Interviewer: The target is a thioredoxin family protein from Myxococcia: MAHTIDILFFDGCPHVERARRVVRLAIAWAGVAEPVAIREIRVADDGEARSRRFLGSPTVRVDDCDVDATGGRRDDFGIQCRIYETDGRLVPAPPVEWIVAALCRQVVRSCARP

The starting nanobody is: QVQLVESGGGSVQAGGSLRLSCAASGYTLSTYIMGWFRQAPGKEREGVAALLVGDDITYYADSVKGRFTVSLDNAKNTVYLQMNSLKPEDTALYYCAAFPPEKDKKVGLRDFDYWGQGTQVTVSA

This is the structural model for those sequences.
């Protein structure tokens, strides 16, 4: 039941630290028994953004699945800021509740890969 | 070195309100994650509310949403938990916890470095 959380970002994104903090809270809140591996992945240019299916910074994946359920329908990959919509609000990092939900799911790895 | 001191617990009738306080000393909380947890007899400890200090992001257990509010007073370095519309099932020992602002390469989160000693909340029918 070990999880991996990936934080994908571009250099200079002002919201990566917020993503780090919501990831830490989600892990603490979920109370997972095993250590969670956290990987920070720098996306250097638009070519790499396309190959990694990077919709913008920050992107958070739990076990290779984007925590934003609507992310799989998008293909606007690029070196850009990513804005999330939750409860009618726009926020610059995934809401913590999406990450908690991902950590608590019994997950089959079915998310699309590049 | 952070020390956390809870206060504000007590006995109240159902429907009542209490405000818990968690005073922190030793460090500025600006980059910490602060959480409230509770444990009823014979049950596992559970998260109640959390605050990402500095980002003003809050998160609540479903069982307390709309009734509990977590907030921060920077001047007093104190985190509050306002508990309204209390129910008997809210009876528990309530703990404040602080998560250090570390790089995320460390192991899981079973070992928060800073916990208060707890304050009892008892809600009678």
């Amino acid at each position: 039941m070990a999880h991996t959380i990936d934080i994908l970002f571009f250099d200079g994104c002002p919201h990566v630290e917020r993503a780090r903090r919501v990831v830490r809270l989600a892990i603490a809140w979920a109370g997972v028994a095993e250590p969670v591996a956290i990987r920070e992945i720098r996306v250097a240019d638009d070519g790499e953004a396309r190959s990694r299916r990077f919709l913008g910074s920050p992107t958070v994946r739990v076990d290779d699945c984007d925590v934003d359920a609507t992310g799989g329908r998008r293909d606007d990959f690029g070196i850009q800021c990513r804005i999330y919509e939750t409860d009618g609000r726009l926020v610059p990092a995934p809401p913590v509740e999406w990450i908690v939900a991902a950590l608590c799911r019994q997950v089959v790895r079915s998310c699309a890969r590049p | 070195q952070v020390q956390l001191v809870e206060s504000g617990g007590g006995s109240v009738q159902a429907g009542g309100s209490l405000r818990l306080s968690c005073a922190a000393s030793g460090y500025t909380l600006s980059t910490y994650i602060m959480g409230w947890f509770r444990q009823a007899p014979g049950k596992e400890r559970e998260g109640v509310a959390a605050l990402l200090v500095g980002d003003d992001i809050t998160y609540y257990a479903d069982s307390v949403k709309g009734r509990f509010t977590v907030s921060l007073d920077n001047a007093k370095n104190t985190v509050y938990l306002q508990m309204n519309s209390l129910k008997p099932e809210d009876t528990a020992l309530y703990y404040c916890a602080a998560f250090p602002p570390e790089k995320d390469k460390k192991v899981g989160l079973r070992d928060f470095d800073y916990w208060g000693q707890g304050t009892q909340v008892t809600v009678s029918a």

Designer: All structures and binding effects here are computed predictions, not measurements.

Interviewer: Numbering each chain sequentially, the first round changes the binder's glycine 54 to arginine, proline 101 to valine and lysine 106 to glycine. What happens?

Designer: Gly54 grazes target Arg21, and the others have no steady contact. The result is a predicted gain, so all three stay. Arg54 and Val101 both rest against Arg21, which may outweigh the repulsion between arginines and Arg21's lost hydrogen bonds to the backbone of binder Thr31 and Tyr32.

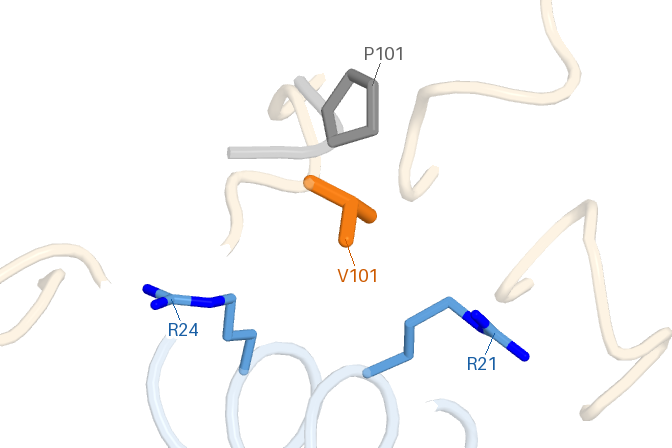
Proline 101 to valine, old side chain gray and new orange, with target Arg21 and Arg24 in blue. In every panel, a dashed line is a polar contact in that particular model; the text counts only contacts that most of the models share.

Interviewer: What about leucine 52 to glutamine, tyrosine 59 to leucine, glycine 108 to alanine and arginine 110 to glutamate?

Designer: On the target, Leu52 touches Arg21 and Val22; Tyr59 meets Trp29, Val96, Glu97 and Val100; Gly108 brushes Pro35 and Val36; and Arg110 holds the Gly31 to Ala33 loop. Against the best design so far, this is a predicted loss. Leu59 adds target Leu25, but Gln52 loses Val22 and Glu110 releases the loop, both plausible costs.

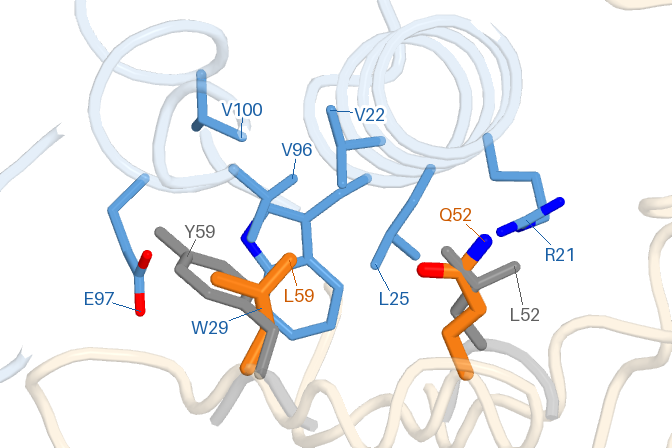
Tyrosine 59 to leucine and leucine 52 to glutamine, with target Arg21, Val22, Leu25 and Trp29.

Interviewer: And lysine 105 to glutamine?

Designer: This lysine, in the binder's CDR3 loop, has no stable target contact. Predicted binding is about level, so lysine stays. Glutamine finds no partner either.

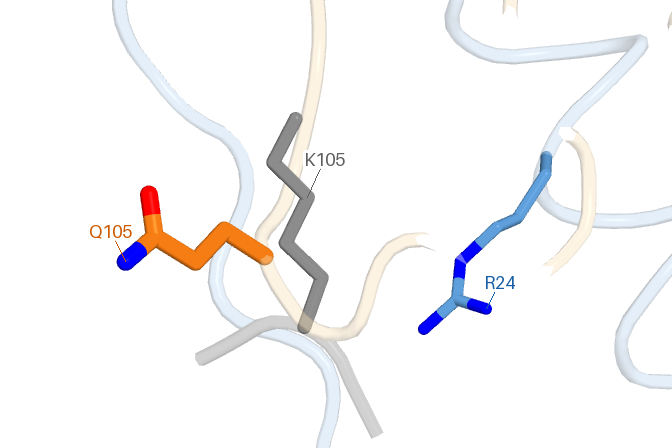
Lysine 105 to glutamine, with target Arg24.

Interviewer: How about leucine 52 to arginine, arginine 54 to serine and leucine 109 to tyrosine?

Designer: The first two, in CDR2, lean on target Arg21, while Leu109 skims target Ile27 and Ala28. A large predicted loss follows. No reliable binding arrangement emerges, perhaps because Arg52 brings positive charge to a nonpolar contact beside Arg21.

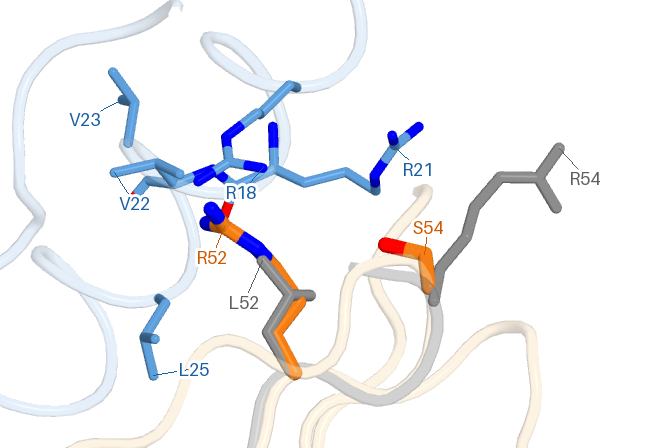
Leucine 52 to arginine and arginine 54 to serine, overlaid on the earlier pose, with target Arg18, Arg21 and Val22.

Interviewer: Alanine 50 to aspartate, leucine 52 to serine, glycine 108 to alanine and leucine 109 to tyrosine?

Designer: Ala50 touches target Trp29, Leu52 covers target Arg21 and Val22, and the others make glancing contacts. The predicted loss is large. The binder cannot be placed confidently; polar side chains at 50 and 52 probably suit that hydrophobic patch poorly.

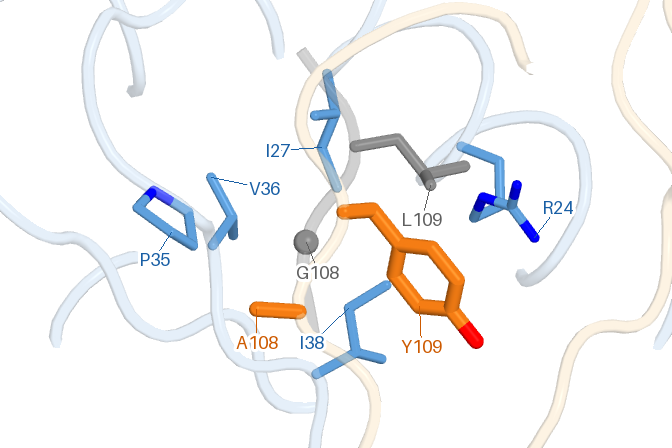
Leucine 109 to tyrosine and glycine 108 to alanine, with target Ile27, Pro35 and Val36.

Interviewer: What of leucine 52 to arginine, lysine 105 to arginine and valine 107 to threonine?

Designer: Leu52 has those same partners, Lys105 has none, and Val107 touches target Pro35. This brings a large predicted loss, with no dependable complex. Removing Leu52 is the recurring suspect, though it never changes alone.

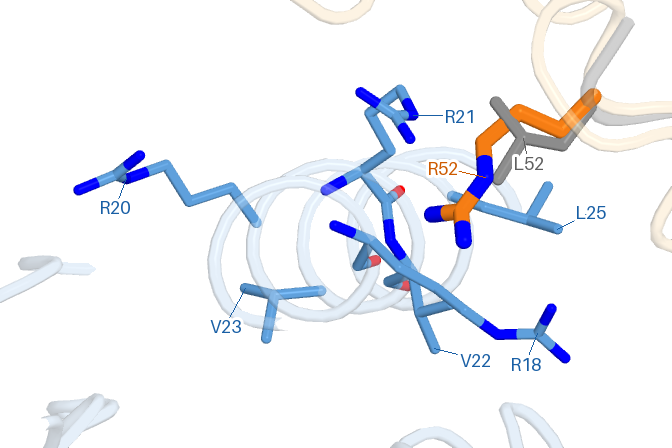
Leucine 52 to arginine, overlaid on the earlier pose, with target Arg21, Val22 and Leu25.

Interviewer: And aspartate 104 to valine?

Designer: Asp104 only brushes target Arg24. The replacement gives a predicted gain and is kept. The binder shifts, Val104 settles against target Arg24, Ile27 and Ala28, and binder Lys105 forms a backbone hydrogen bond with target Val36. A nonpolar side chain apparently suits this helix face better than a carboxylate.

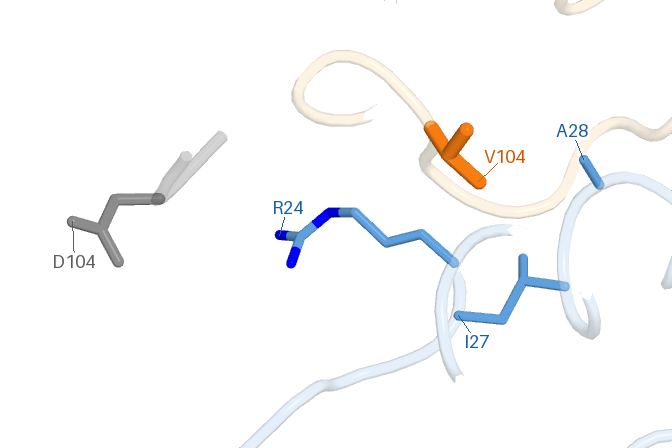
Aspartate 104 to valine, the old binder overlaid on the new pose, with target Arg24, Ile27 and Ala28.

Interviewer: What does glutamate 102 to arginine do?

Designer: Glu102 lightly touches target Arg24. Reversing its charge causes a large predicted loss. Arg102 makes no steady contact, the binder moves, and its Val104 loses target Ile27. The acid may help offset the target's nearby positive charge.

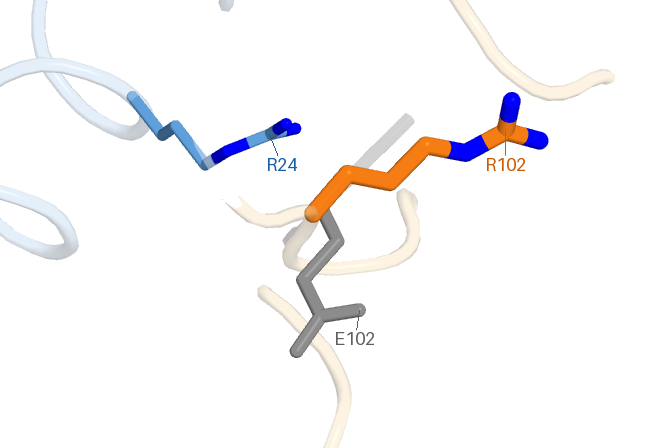
Glutamate 102 to arginine, with target Arg24.

Interviewer: Phenylalanine 112 to tyrosine?

Designer: Phe112 now has no lasting target contact. The prediction is essentially unchanged, so phenylalanine remains. The added hydroxyl engages nothing on the target.

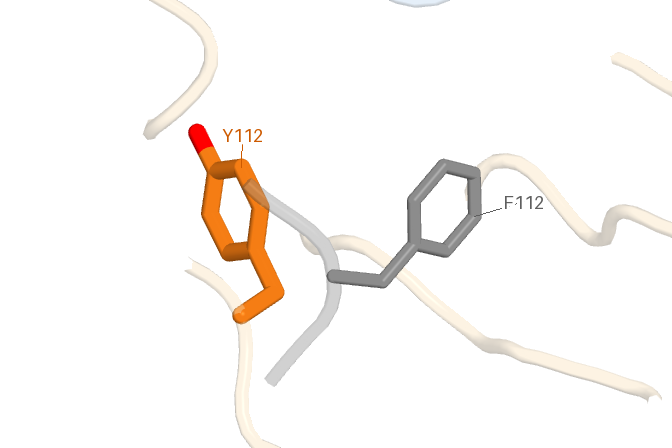
Phenylalanine 112 to tyrosine, with no target residue close enough to draw.

Interviewer: How about glutamate 102 to arginine, valine 107 to serine and leucine 109 to proline?

Designer: The originals graze target Arg24, Val32 and Ala28, respectively. The set produces a large predicted loss. In a shifted pose, Arg102 sits near Arg24, and binder Val101 and Val104 both lose that residue. Repulsion is a likely contributor, since Arg102 is costly alone.

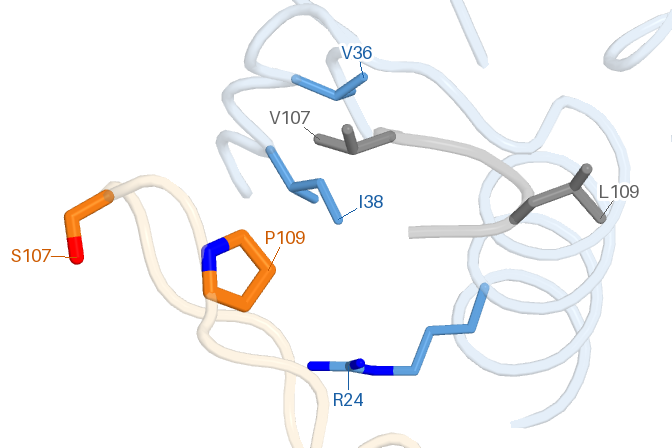
Leucine 109 to proline and valine 107 to serine, the old binder overlaid on the new pose, with target Arg24, Val36 and Ile38.

Interviewer: And valine 107 to serine, aspartate 111 to alanine and phenylalanine 112 to tyrosine?

Designer: Only Val107 reaches the target, faintly, at Val32. This is a predicted loss. Ser107 merely skims that loop, and the backbone bond between binder Lys105 and target Val36 disappears, which may contribute.

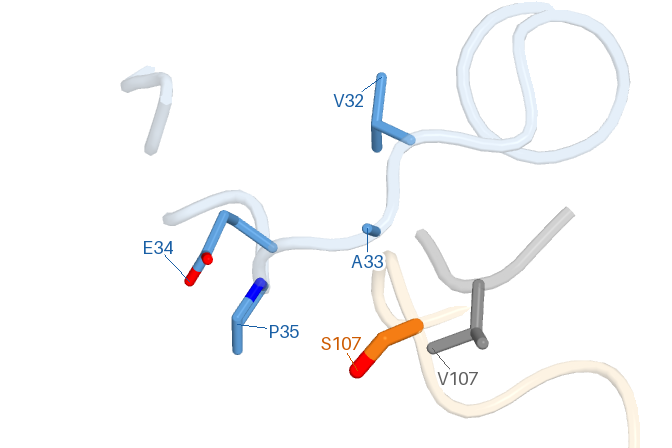
Valine 107 to serine, with target Val32, Ala33, Glu34 and Pro35.

Interviewer: What about aspartate 56 to leucine, tyrosine 59 to leucine, valine 107 to serine and phenylalanine 112 to tyrosine?

Designer: Tyr59 lies against target Trp29, Glu97 and Val100, while the others touch little or nothing. A predicted gain carries all four forward. Leu59 keeps Trp29 and Glu97 and adds target Leu25 and Val96; the others barely engage, if at all. That hydrophobic fit may outweigh losing the backbone bond to target Val36, though Leu59 also appears in an earlier losing combination.

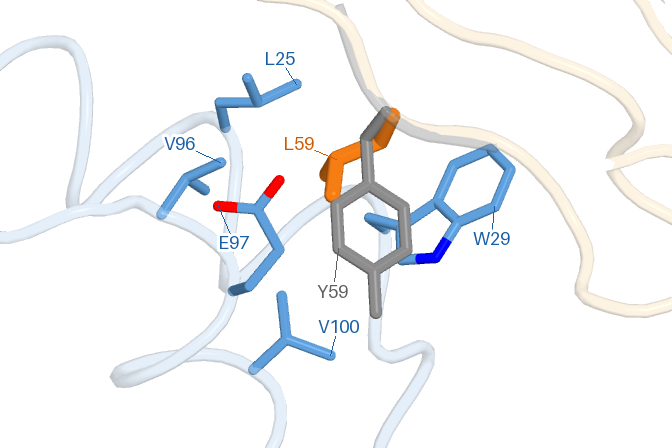
Tyrosine 59 to leucine, with target Leu25, Trp29, Val96, Glu97 and Val100.

Interviewer: Lysine 103 to asparagine, aspartate 111 to alanine and aspartate 113 to threonine?

Designer: None of the originals holds the target steadily. Together the replacements yield a predicted gain and are retained. Binder Ala111 and Phe99 meet target Ala28, and binder Ser107 hydrogen-bonds to target Ile27's backbone. Shedding charges may let CDR3 lie closer, but Ala111's earlier showing suggests that context matters.

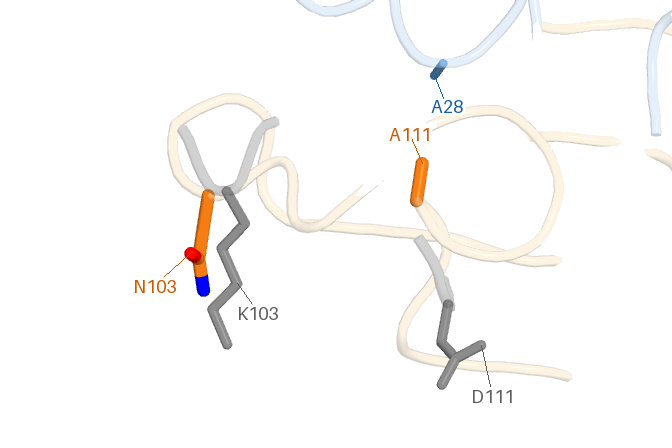
Aspartate 111 to alanine and lysine 103 to asparagine, the old binder overlaid on the new pose, with target Ala28.

Interviewer: What of leucine 52 to proline, arginine 54 to proline and valine 104 to tyrosine?

Designer: On the target, Leu52 touches Arg21 and Val22, Arg54 touches Arg21, and Val104 touches Arg24. The predicted loss is large. Tyr104 reaches further, to target Ile27 and Ile38, but Pro52 trades Val22 for Leu25 and Pro54 disengages. Two rigid prolines may distort CDR2.

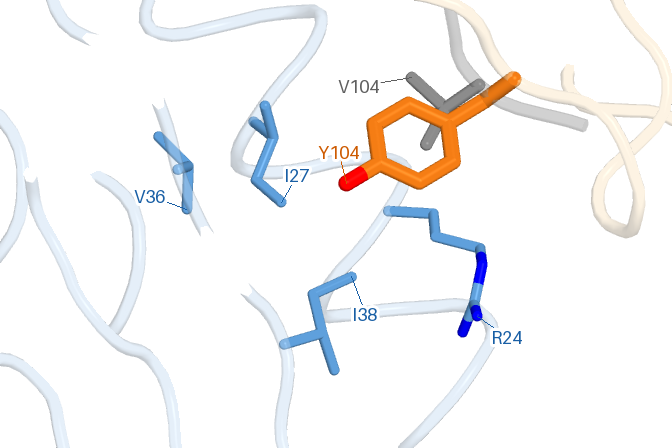
Valine 104 to tyrosine, with target Arg24, Ile27, Val36 and Ile38.

Interviewer: And valine 101 to leucine, serine 107 to valine and leucine 109 to proline?

Designer: Val101 touches target Arg21, Ser107 hydrogen-bonds to the target backbone at Ile27, Gly31 and Val32, and Leu109 is unengaged. A predicted loss results. Leu101 adds target Arg24, but the binder shifts and its Gly108 loses a backbone bond to target Ala28. Valine lacks serine's hydroxyl, which probably matters now that 107 sits against the loop.

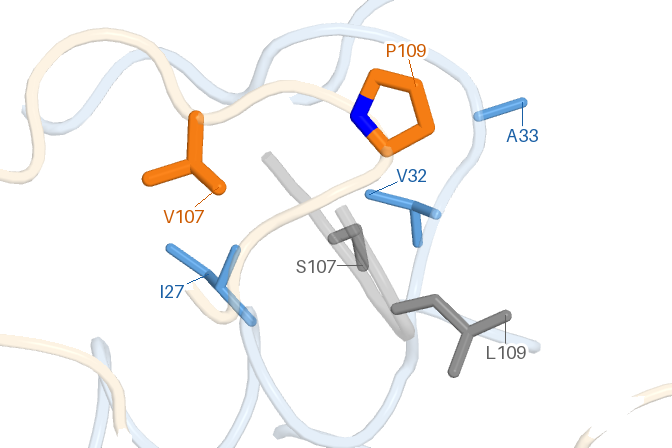
Serine 107 to valine and leucine 109 to proline, the old binder overlaid on the new pose, with target Ile27, Val32 and Ala33.

Interviewer: How about leucine 59 to tyrosine, glycine 108 to lysine and alanine 111 to threonine?

Designer: Leu59 covers the patch around target Leu25 and Trp29, while Gly108 and Ala111 hold target Ala28. The outcome is a large predicted loss. The pose shifts, Tyr59 misses Leu25, and Lys108 and Thr111 make no steady contact. Larger side chains may block close approach to Ala28.

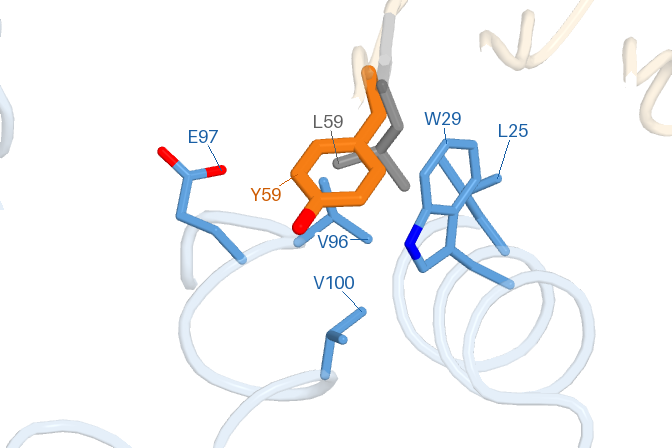
Leucine 59 to tyrosine, with target Leu25, Trp29, Val96, Glu97 and Val100.

Interviewer: Which design comes out best?

Designer: The one from round thirteen, a large predicted gain over the start with a confidently modelled interface: QVQLVESGGGSVQAGGSLRLSCAASGYTLSTYIMGWFRQAPGKEREGVAALLVRDLITLYADSVKGRFTVSLDNAKNTVYLQMNSLKPEDTALYYCAAFPVENVKGSGLRAYTYWGQGTQVTVSA

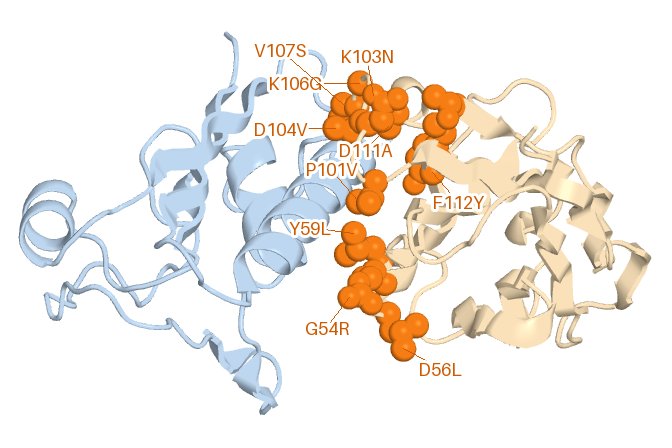
The final complex, target pale blue and binder pale orange, with side chains that differ from the start as orange spheres.

Interviewer: What does this target want from a binder?

Designer: The predictions favor nonpolar cover for target Val22, Leu25, Trp29 and Val96, supplied by binder Ile33, Ala50, Leu52, Ile57 and Leu59. Alongside, binder Asp55 forms salt bridges with target Arg18 and Arg21, while binder Val101 and Val104 lie against target Arg21 and Arg24. Around target Ala28 and the following loop, they favor small binder residues: Ser107 and Gly108 for hydrogen bonds to the backbone, and Ala111 for close packing.

They disfavor arginine in place of binder Glu102. Judging only from combined replacements, they also disfavor polar residues or proline at binder position 52, proline at 109, and added bulk at 108 and 111.